The starting design was a 93-residue helical minibinder set against an HNH endonuclease, possibly a single domain of that protein.

Target sequence: MECSCTINIDHEGGPDCYREKIVTARKKHRCYECFQDIQPGEQYEYVSGIWDGDPQAYKTCLDCKSIRDTFFDSWTYTQVWDDFHDNFYLEDIPESCISKLTPGSRDRVCEWIESGWEDEGYSQYDQARKEGR

Starting binder sequence: SELAALLERTFPRVDRLIDYIFKDYPGDEEKQRKKRRLERILRRYQRALRADGDPEHLEAVRGAAKQLLRDVRRATDDPEARAEIEALLEALR

Predicted structure:
């Protein structure tokens, strides 16, 4: 039942003055992890802090937060999907970890296999790339 | 906008910086990972431009660019490369 597959992403250190909260969007925002819209009325994670002496905020939709919190004990904001794809193989992910995911993020992970890694090269990874075409 | 112009000038410098850092090991897996991350940021930037330079979208791109630069900084001890990275980070503040 408990997911135990989390990893730590090495980085130069955490932020100073770190604050986080879940907020409800009052206008359209942009997820810093997947770059999809966060619509008015949706909840998302807002964090702020000082990285390397530089004040910064990050906005993370709940689906990307679900992936991040399920698979990582430490992370670099904006790079969660890059690190996920670099470090995890879907066939090795326990069902207990899949069951912790939000429906949207679960669909994204599962589509990674079912979107056809075959001759046509279609996948969840390829889906994100097609949006940039 | 001023941010869009800044980002436009930044991407080629980051691209060259990655090439410089890995100049002796052009096939390094770390180099390819950093290039792919830069490429994704650039695609998001181009989408932001097509959305009339949406400030929220450009701010997300700036945030991602700064994090990539910090990641690239970890990849090198070269003082010239590190100085260029610091200049880019300062410009993006």
């Amino acid at each position: 039942m408990e997911c135990s597959c989390t990893i730590n992403i090495d980085h130069e250190g955490g932020p100073d003055c770190y604050r986080e909260k879940i907020v409800t969007a009052r206008k359209k925002h942009r997820c810093y992890e997947c770059f999809q819209d966060i619509q008015p009325g949706e909840q998302y994670e807002y964090v702020s802090g000082i990285w390397d002496g530089d004040p910064q905020a990050y906005k993370t939709c709940l689906d990307c937060k679900s992936i991040r919190d399920t698979f990582f004990d430490s992370w670099t904001y904006t790079q969660v999907w890059d690190d996920f794809h670099d470090n995890f193989y879907l066939e090795d992910i326990p069902e207990s970890c899949i069951s912790k995911l939000t429906p949207g993020s679960r669909d994204r992970v599962c589509e990674w296999i079912e979107s056809g890694w075959e001759d046509e090269g279609y996948s969840q990874y390829d889906q994100a790339r097609k949006e940039g075409r | 906008s001023e941010l869009a112009a800044l980002l436009e000038r930044t991407f080629p410098r980051v691209d060259r910086l990655i090439d410089y850092i890995f100049k002796d090991y052009p096939g390094d897996e770390e180099k390819q990972r950093k290039k792919r991350r830069l490429e994704r940021i650039l695609r998001r930037y181009q989408r932001a431009l097509r959305a009339d330079g949406d400030p929220e979208h450009l701010e997300a791109v700036r945030g991602a660019a700064k994090q990539l630069l910090r990641d690239v900084r970890r990849a090198t001890d070269d003082p010239e490369a590190r100085a260029e990275i610091e200049a880019l980070l300062e410009a993006l503040r």

All structures and binding changes described here were computed, and none was confirmed by measurement.

The binder sat mainly on its second and third helices. Helix 2 presented arginines to the target's acidic Asp82, Asp83 and Asp86. Helix 3 ran from the target's His29 and Arg30, across Tyr32 and Phe35, to further acids at Asp10, Glu12, Asp52 and Asp54. This design was the first template, meaning the best so far, from which each mutant was made and against which it was judged.

## Position 74

For the mutant taking arginine 74 to alanine, we expected much weaker binding than the template's. This helix 3 arginine had formed a salt bridge and a backbone hydrogen bond with the target's Asp10, lying against His11 and Glu12. Alanine only grazed Glu12, the binder moved, and its distant Arg37 lost its salt bridges, suggesting that Arg74 anchored the pose.

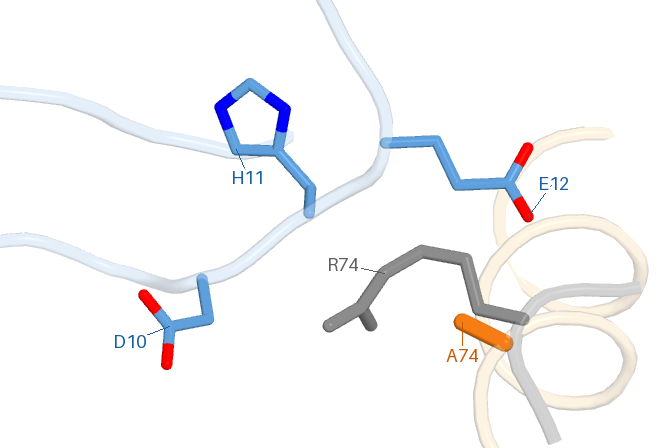
Arginine 74 (old side chain, gray) to alanine (new, orange), with the target's Asp10, His11 and Glu12 (blue). These views use one predicted model apiece and draw its polar contacts as dashes; the discussion ignores those that don't recur across predictions.

## Position 60

In the model, alanine 60 to tyrosine left the binder far worse at binding. The alanine, on helix 3, had nestled against the target's Tyr32 and Phe35. The mutant could not be placed reliably, probably because a ring was too bulky for that space.

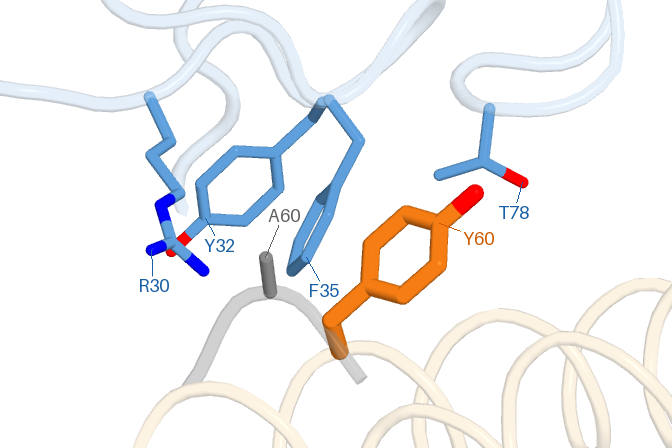
Alanine 60 to tyrosine, with the target's Tyr32 and Phe35.

## Positions 56 and 66

With glutamate 56 to leucine and lysine 66 to asparagine, the binder was expected to bind much less tightly. On helix 3, Glu56 had paired with the target's Lys59 and His29, and Lys66 with its Asp54 and Gln56. Both substitutions removed a complementary charge, and no dependable pose emerged.

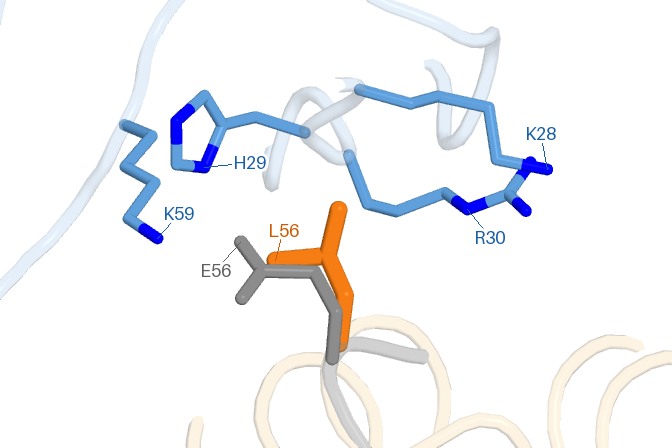
Glutamate 56 to leucine, overlaid on the template's pose, with the target's His29 and Lys59.

## Position 86

Glutamate 86 to aspartate diminished predicted binding. This helix 4 glutamate had sat near a like charge, the target's Asp52. The shorter acid made no lasting contact, but the pose shifted and the binder's Arg33 and Arg37 let go of the target's Asp86. The local contacts did not explain that shift.

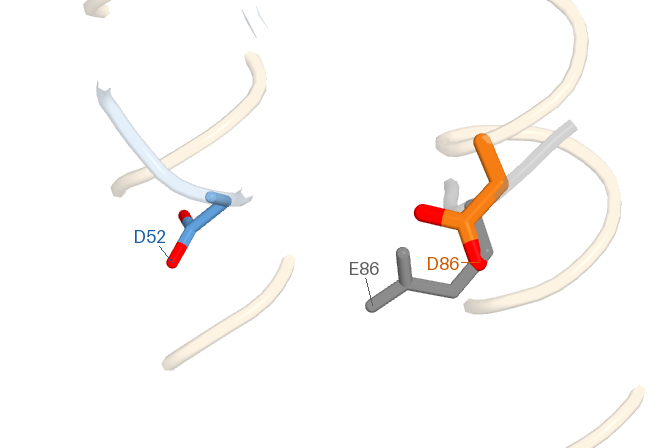
Glutamate 86 to aspartate, with the target's Asp52.

## Position 37

The verdict on arginine 37 to glutamate was far poorer predicted binding. From helix 2, the arginine had bridged to the target's Asp83 and Asp86, rested on Asp82 and hydrogen-bonded to Gln79. An acid among those acids would presumably be repelled, and the model settled on no clear arrangement.

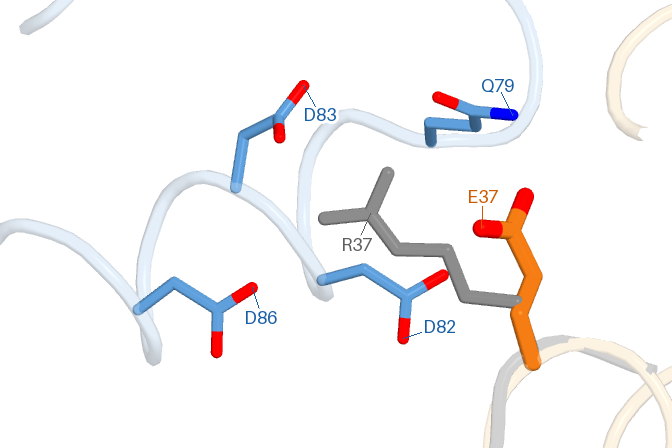
Arginine 37 to glutamate, overlaid on the template's pose, with the target's Gln79, Asp82, Asp83 and Asp86.

## Position 54

Taking the binder's aspartate 54 to glutamine, we expected much weaker binding. This loop residue had only brushed the target's Lys28 and Arg30, and glutamine made no persistent contact. The binder's His57 also came off the target's Phe35. Lost attraction to the basic pair may have contributed, though such light contact hardly explained so large a drop.

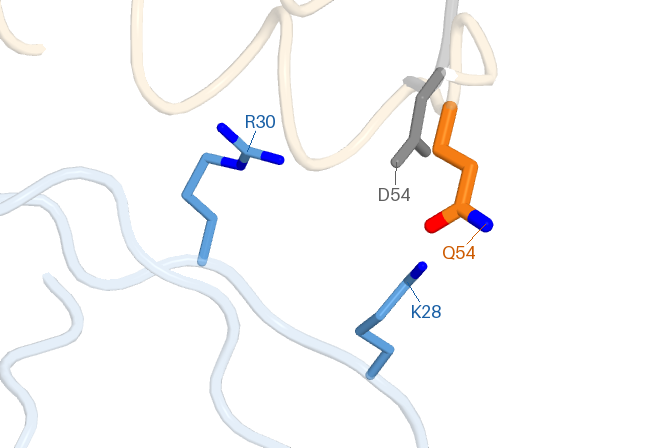
The binder's aspartate 54 to glutamine, with the target's Lys28 and Arg30.

## Positions 36 and 37

Arginine 36 to glutamine with arginine 37 to histidine appeared in the model to make binding far worse. Both arginines had formed salt bridges to the target's Asp86. Gln36 disengaged, while His37 still reached the target's Gln79 and hydrogen-bonded to Asp82 in a shifted pose. Neutral polar groups apparently could not replace the charges.

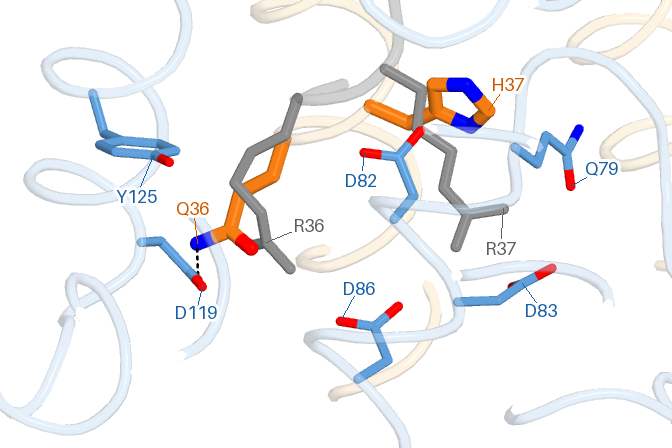
Arginine 36 to glutamine and arginine 37 to histidine, with the target's Gln79, Asp82, Asp83 and Asp86.

## Positions 30 and 73

With glutamate 30 to arginine and arginine 73 to isoleucine, much looser binding was expected. The new helix 2 arginine touched the target's Asp10, where the glutamate had been idle. On helix 3, however, isoleucine gave up Arg73's salt bridges to the target's Glu12 and Asp52, and the binder repositioned. Either substitution could have been responsible.

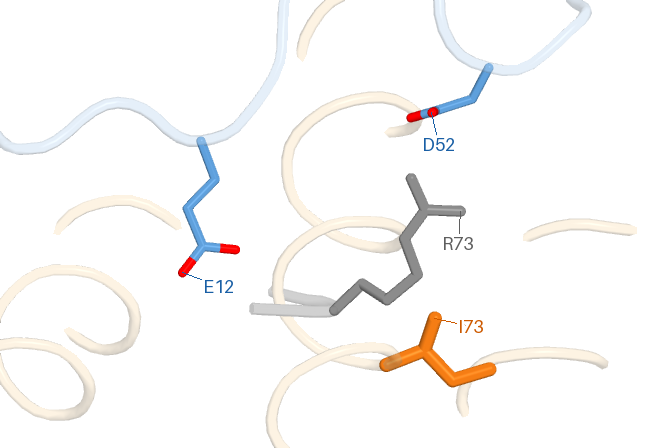
Arginine 73 to isoleucine, with the target's Glu12 and Asp52.

## Positions 43 and 70

Arginine 43 to aspartate with arginine 70 to histidine sharply diminished predicted binding. Position 43, on helix 2, made no stable contact either way. Helix 3's Arg70 had held the target's Trp51 backbone and Asp54; histidine still touched both residues but traded the salt bridge for a hydrogen bond. The pose moved and helix 2 lost contacts, perhaps reflecting reduced positive charge against an acidic surface.

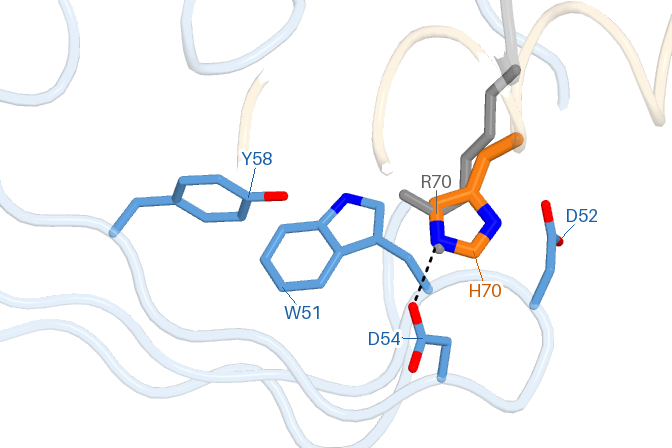
Arginine 70 to histidine, with the target's Trp51, Asp52 and Asp54.

## Positions 31 and 73

For lysine 31 to methionine with arginine 73 to isoleucine, the prediction was far poorer binding. Lys31, on helix 2, had no regular partner, so losing Arg73's charge pairs seemed the likelier cause. With the pose uncertain, no new contacts could be read.

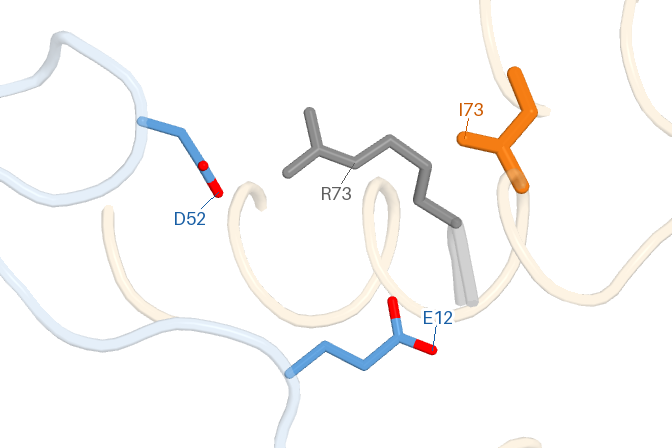
Arginine 73 to isoleucine, with the target's Glu12 and Asp52.

## Positions 67 and 73

For glutamine 67 to glutamate with arginine 73 to isoleucine, we expected far weaker binding. Gln67 had lain against the target's Tyr58 and Thr76. Together the substitutions made helix 3 more negative near the target's acids, plausibly explaining why no convincing complex formed.

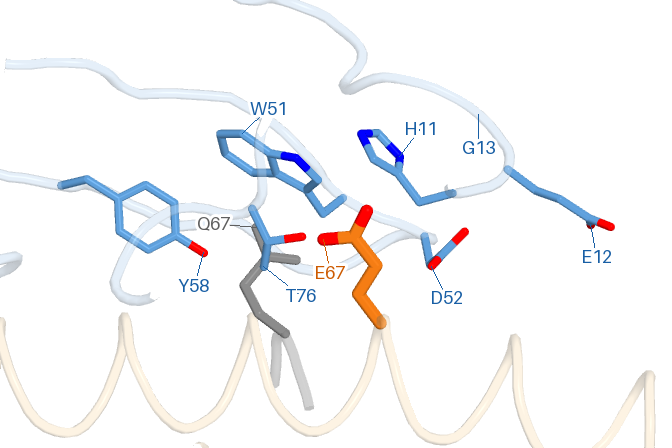
Glutamine 67 to glutamate, with the target's Glu12, Asp52, Tyr58 and Thr76.

## Positions 37 and 40

In the model, arginine 37 to histidine with arginine 40 to lysine left the binder much worse at binding, without a trustworthy pose. Arg40 had formed a salt bridge with the target's Asp82, beside Arg37's network. Lysine kept the charge but lacks arginine's broad hydrogen-bonding head; its own effect was not isolated.

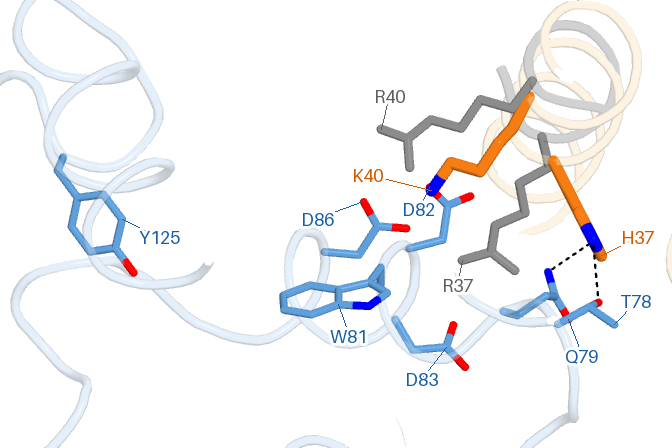
Arginine 37 to histidine and arginine 40 to lysine, with the target's Asp82, Asp83 and Asp86.

## Positions 57 and 73

With histidine 57 to asparagine and arginine 73 to isoleucine, the binder was expected to hold far less tightly. His57, on helix 3, had hydrogen-bonded to the target's Arg30 and leaned on Phe35. The placement was unresolved, and since every Ile73 mutant had fared badly, this said little about asparagine.

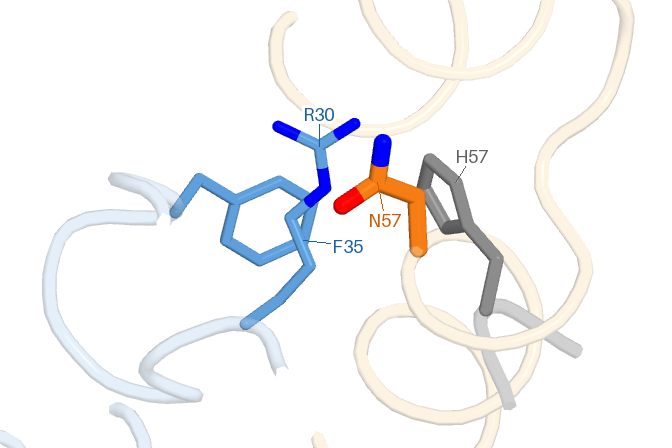
Histidine 57 to asparagine, with the target's Arg30 and Phe35.

## Positions 47 and 93

Arginine 47 to histidine with arginine 93 to tyrosine greatly diminished predicted binding and gave no reliable pose. Arg47, on helix 2, had no fixed partner, whereas the terminal Arg93 had hydrogen-bonded to the target's Gly53 backbone and rested on its Asp54. Losing that tether may have mattered.

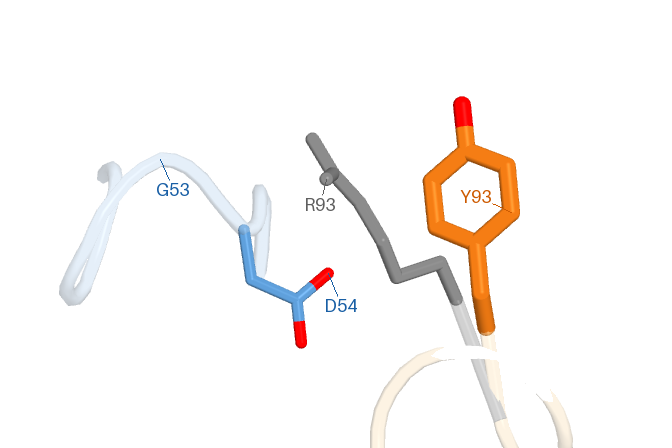
Arginine 93 to tyrosine, with the target's Gly53 and Asp54.

## Positions 60 and 70

The prediction for alanine 60 to methionine with arginine 70 to valine was much poorer binding, with no credible placement. Methionine, like tyrosine, may have crowded the target's Tyr32 and Phe35, while valine could not reproduce Arg70's polar bonds to the target's Trp51 and Asp54.

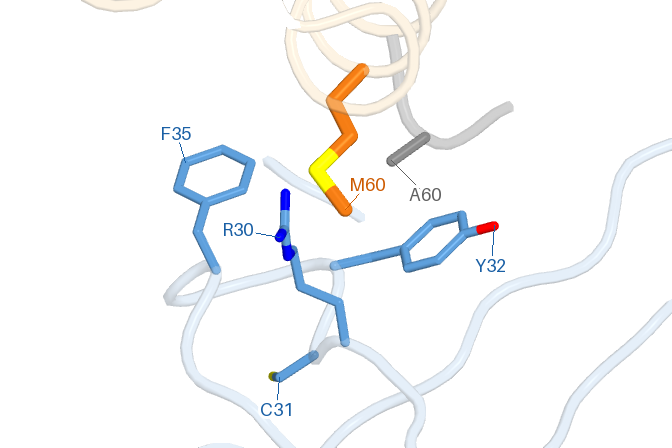
Alanine 60 to methionine, with the target's Tyr32 and Phe35.

## Position 56

For glutamate 56 to alanine, we expected far weaker binding. Alanine could offer neither the salt bridge to the target's Lys59 nor the hydrogen bond to His29, and the pose became indeterminate. As leucine also lacked these, the missing acid might have sufficed to explain that earlier double mutant.

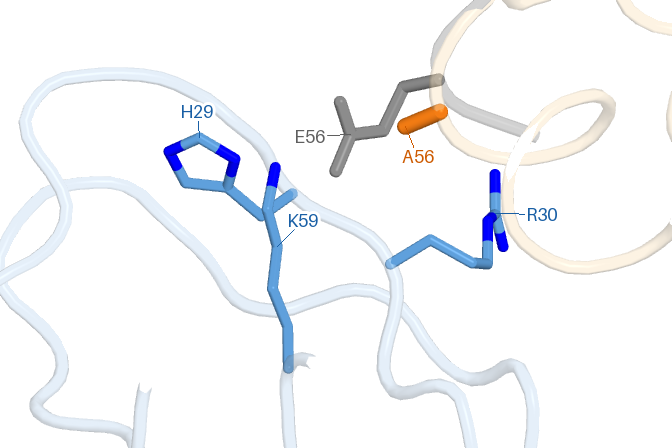
Glutamate 56 to alanine, overlaid on the template's pose, with the target's His29 and Lys59.

## Position 86 revisited

In the model, glutamate 86 to arginine left the binder better at binding. Arginine found no lasting partner, but it removed the like charge near the target's Asp52. The gain was probably electrostatic, since aspartate, which kept the charge, had not helped. Elsewhere, the binder's Arg43 met the target's Asp119, and His57 lost its hydrogen bond to the target's Arg30. This mutant became the template.

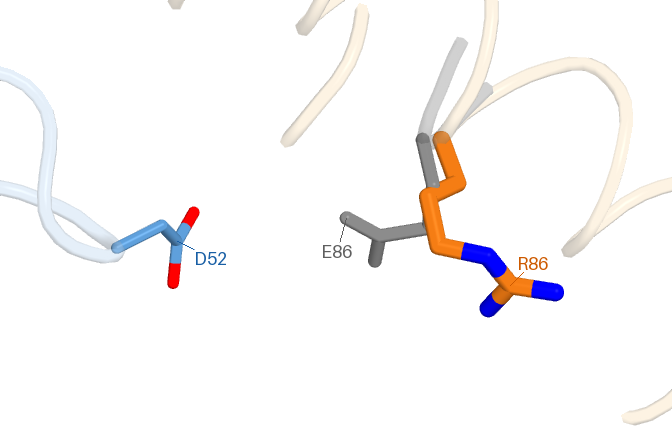
Glutamate 86 to arginine, with the target's Asp52.

## Positions 57 and 63

With histidine 57 to aspartate and glycine 63 to alanine, the binder was expected to bind more tightly than the Arg86 template. Where histidine had simply rested on the target's Arg30, aspartate formed a salt bridge and kept the Phe35 contact, although the binder's Asp54 lost its own bridge to Arg30. Further along helix 3, glycine had hardly reached the target, whereas alanine's methyl met Tyr32 and Tyr58. The binder's Arg47 also settled onto the target's Phe35. Both substitutions made chemical sense and were kept, but neither was tested alone.

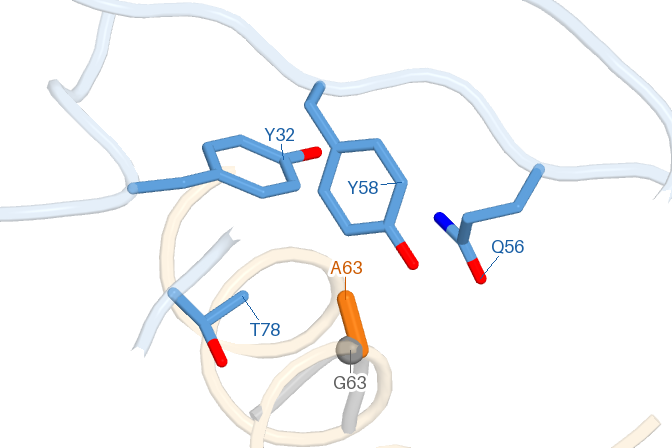
Glycine 63 to alanine, with the target's Tyr32 and Tyr58.

## What the target wanted

That last mutant, carrying Asp57, Ala63 and Arg86, was the best overall. It had a confidently modelled interface and was predicted to bind far better than the start.

Final binder sequence: SELAALLERTFPRVDRLIDYIFKDYPGDEEKQRKKRRLERILRRYQRALRADGDPEDLEAVRAAAKQLLRDVRRATDDPEARAEIRALLEALR

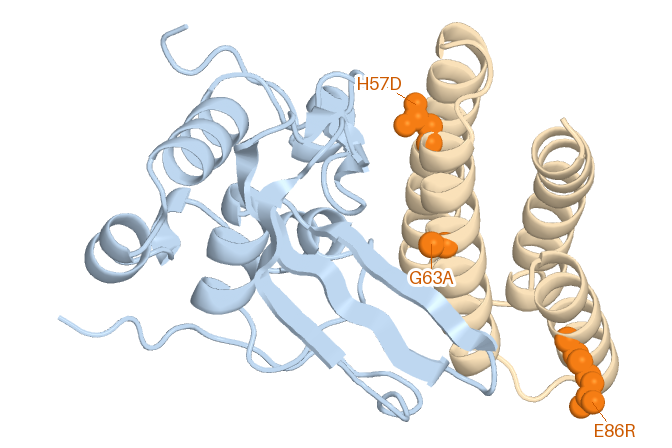
The final complex, with the target pale blue, the binder pale orange and the changed side chains as orange spheres.

The predictions favored matching charges around a snug aromatic center. On helix 2, that meant arginines at 37, 40 and 44, facing the target's Asp82, Asp83, Asp86 and Glu120. Along helix 3, it meant Lys66, Arg70, Arg73 and Arg74, facing the target's acids from Asp10 to Glu12 and at Asp52 and Asp54, with the binder's Arg93 alongside. Single substitutions supported Arg37 and Arg74 directly; the rest were inferred from paired substitutions or contacts.

The target's basic patch of Lys27, Arg30 and Lys59 called for acids at binder positions 54, 56 and probably 57. Between the charged regions, alanines at 60 and 63 suited the target's Tyr32, Phe35 and Tyr58. The predictions argued against bulk at 60, against neutralizing or reversing the paired charges, and against an acid at 86.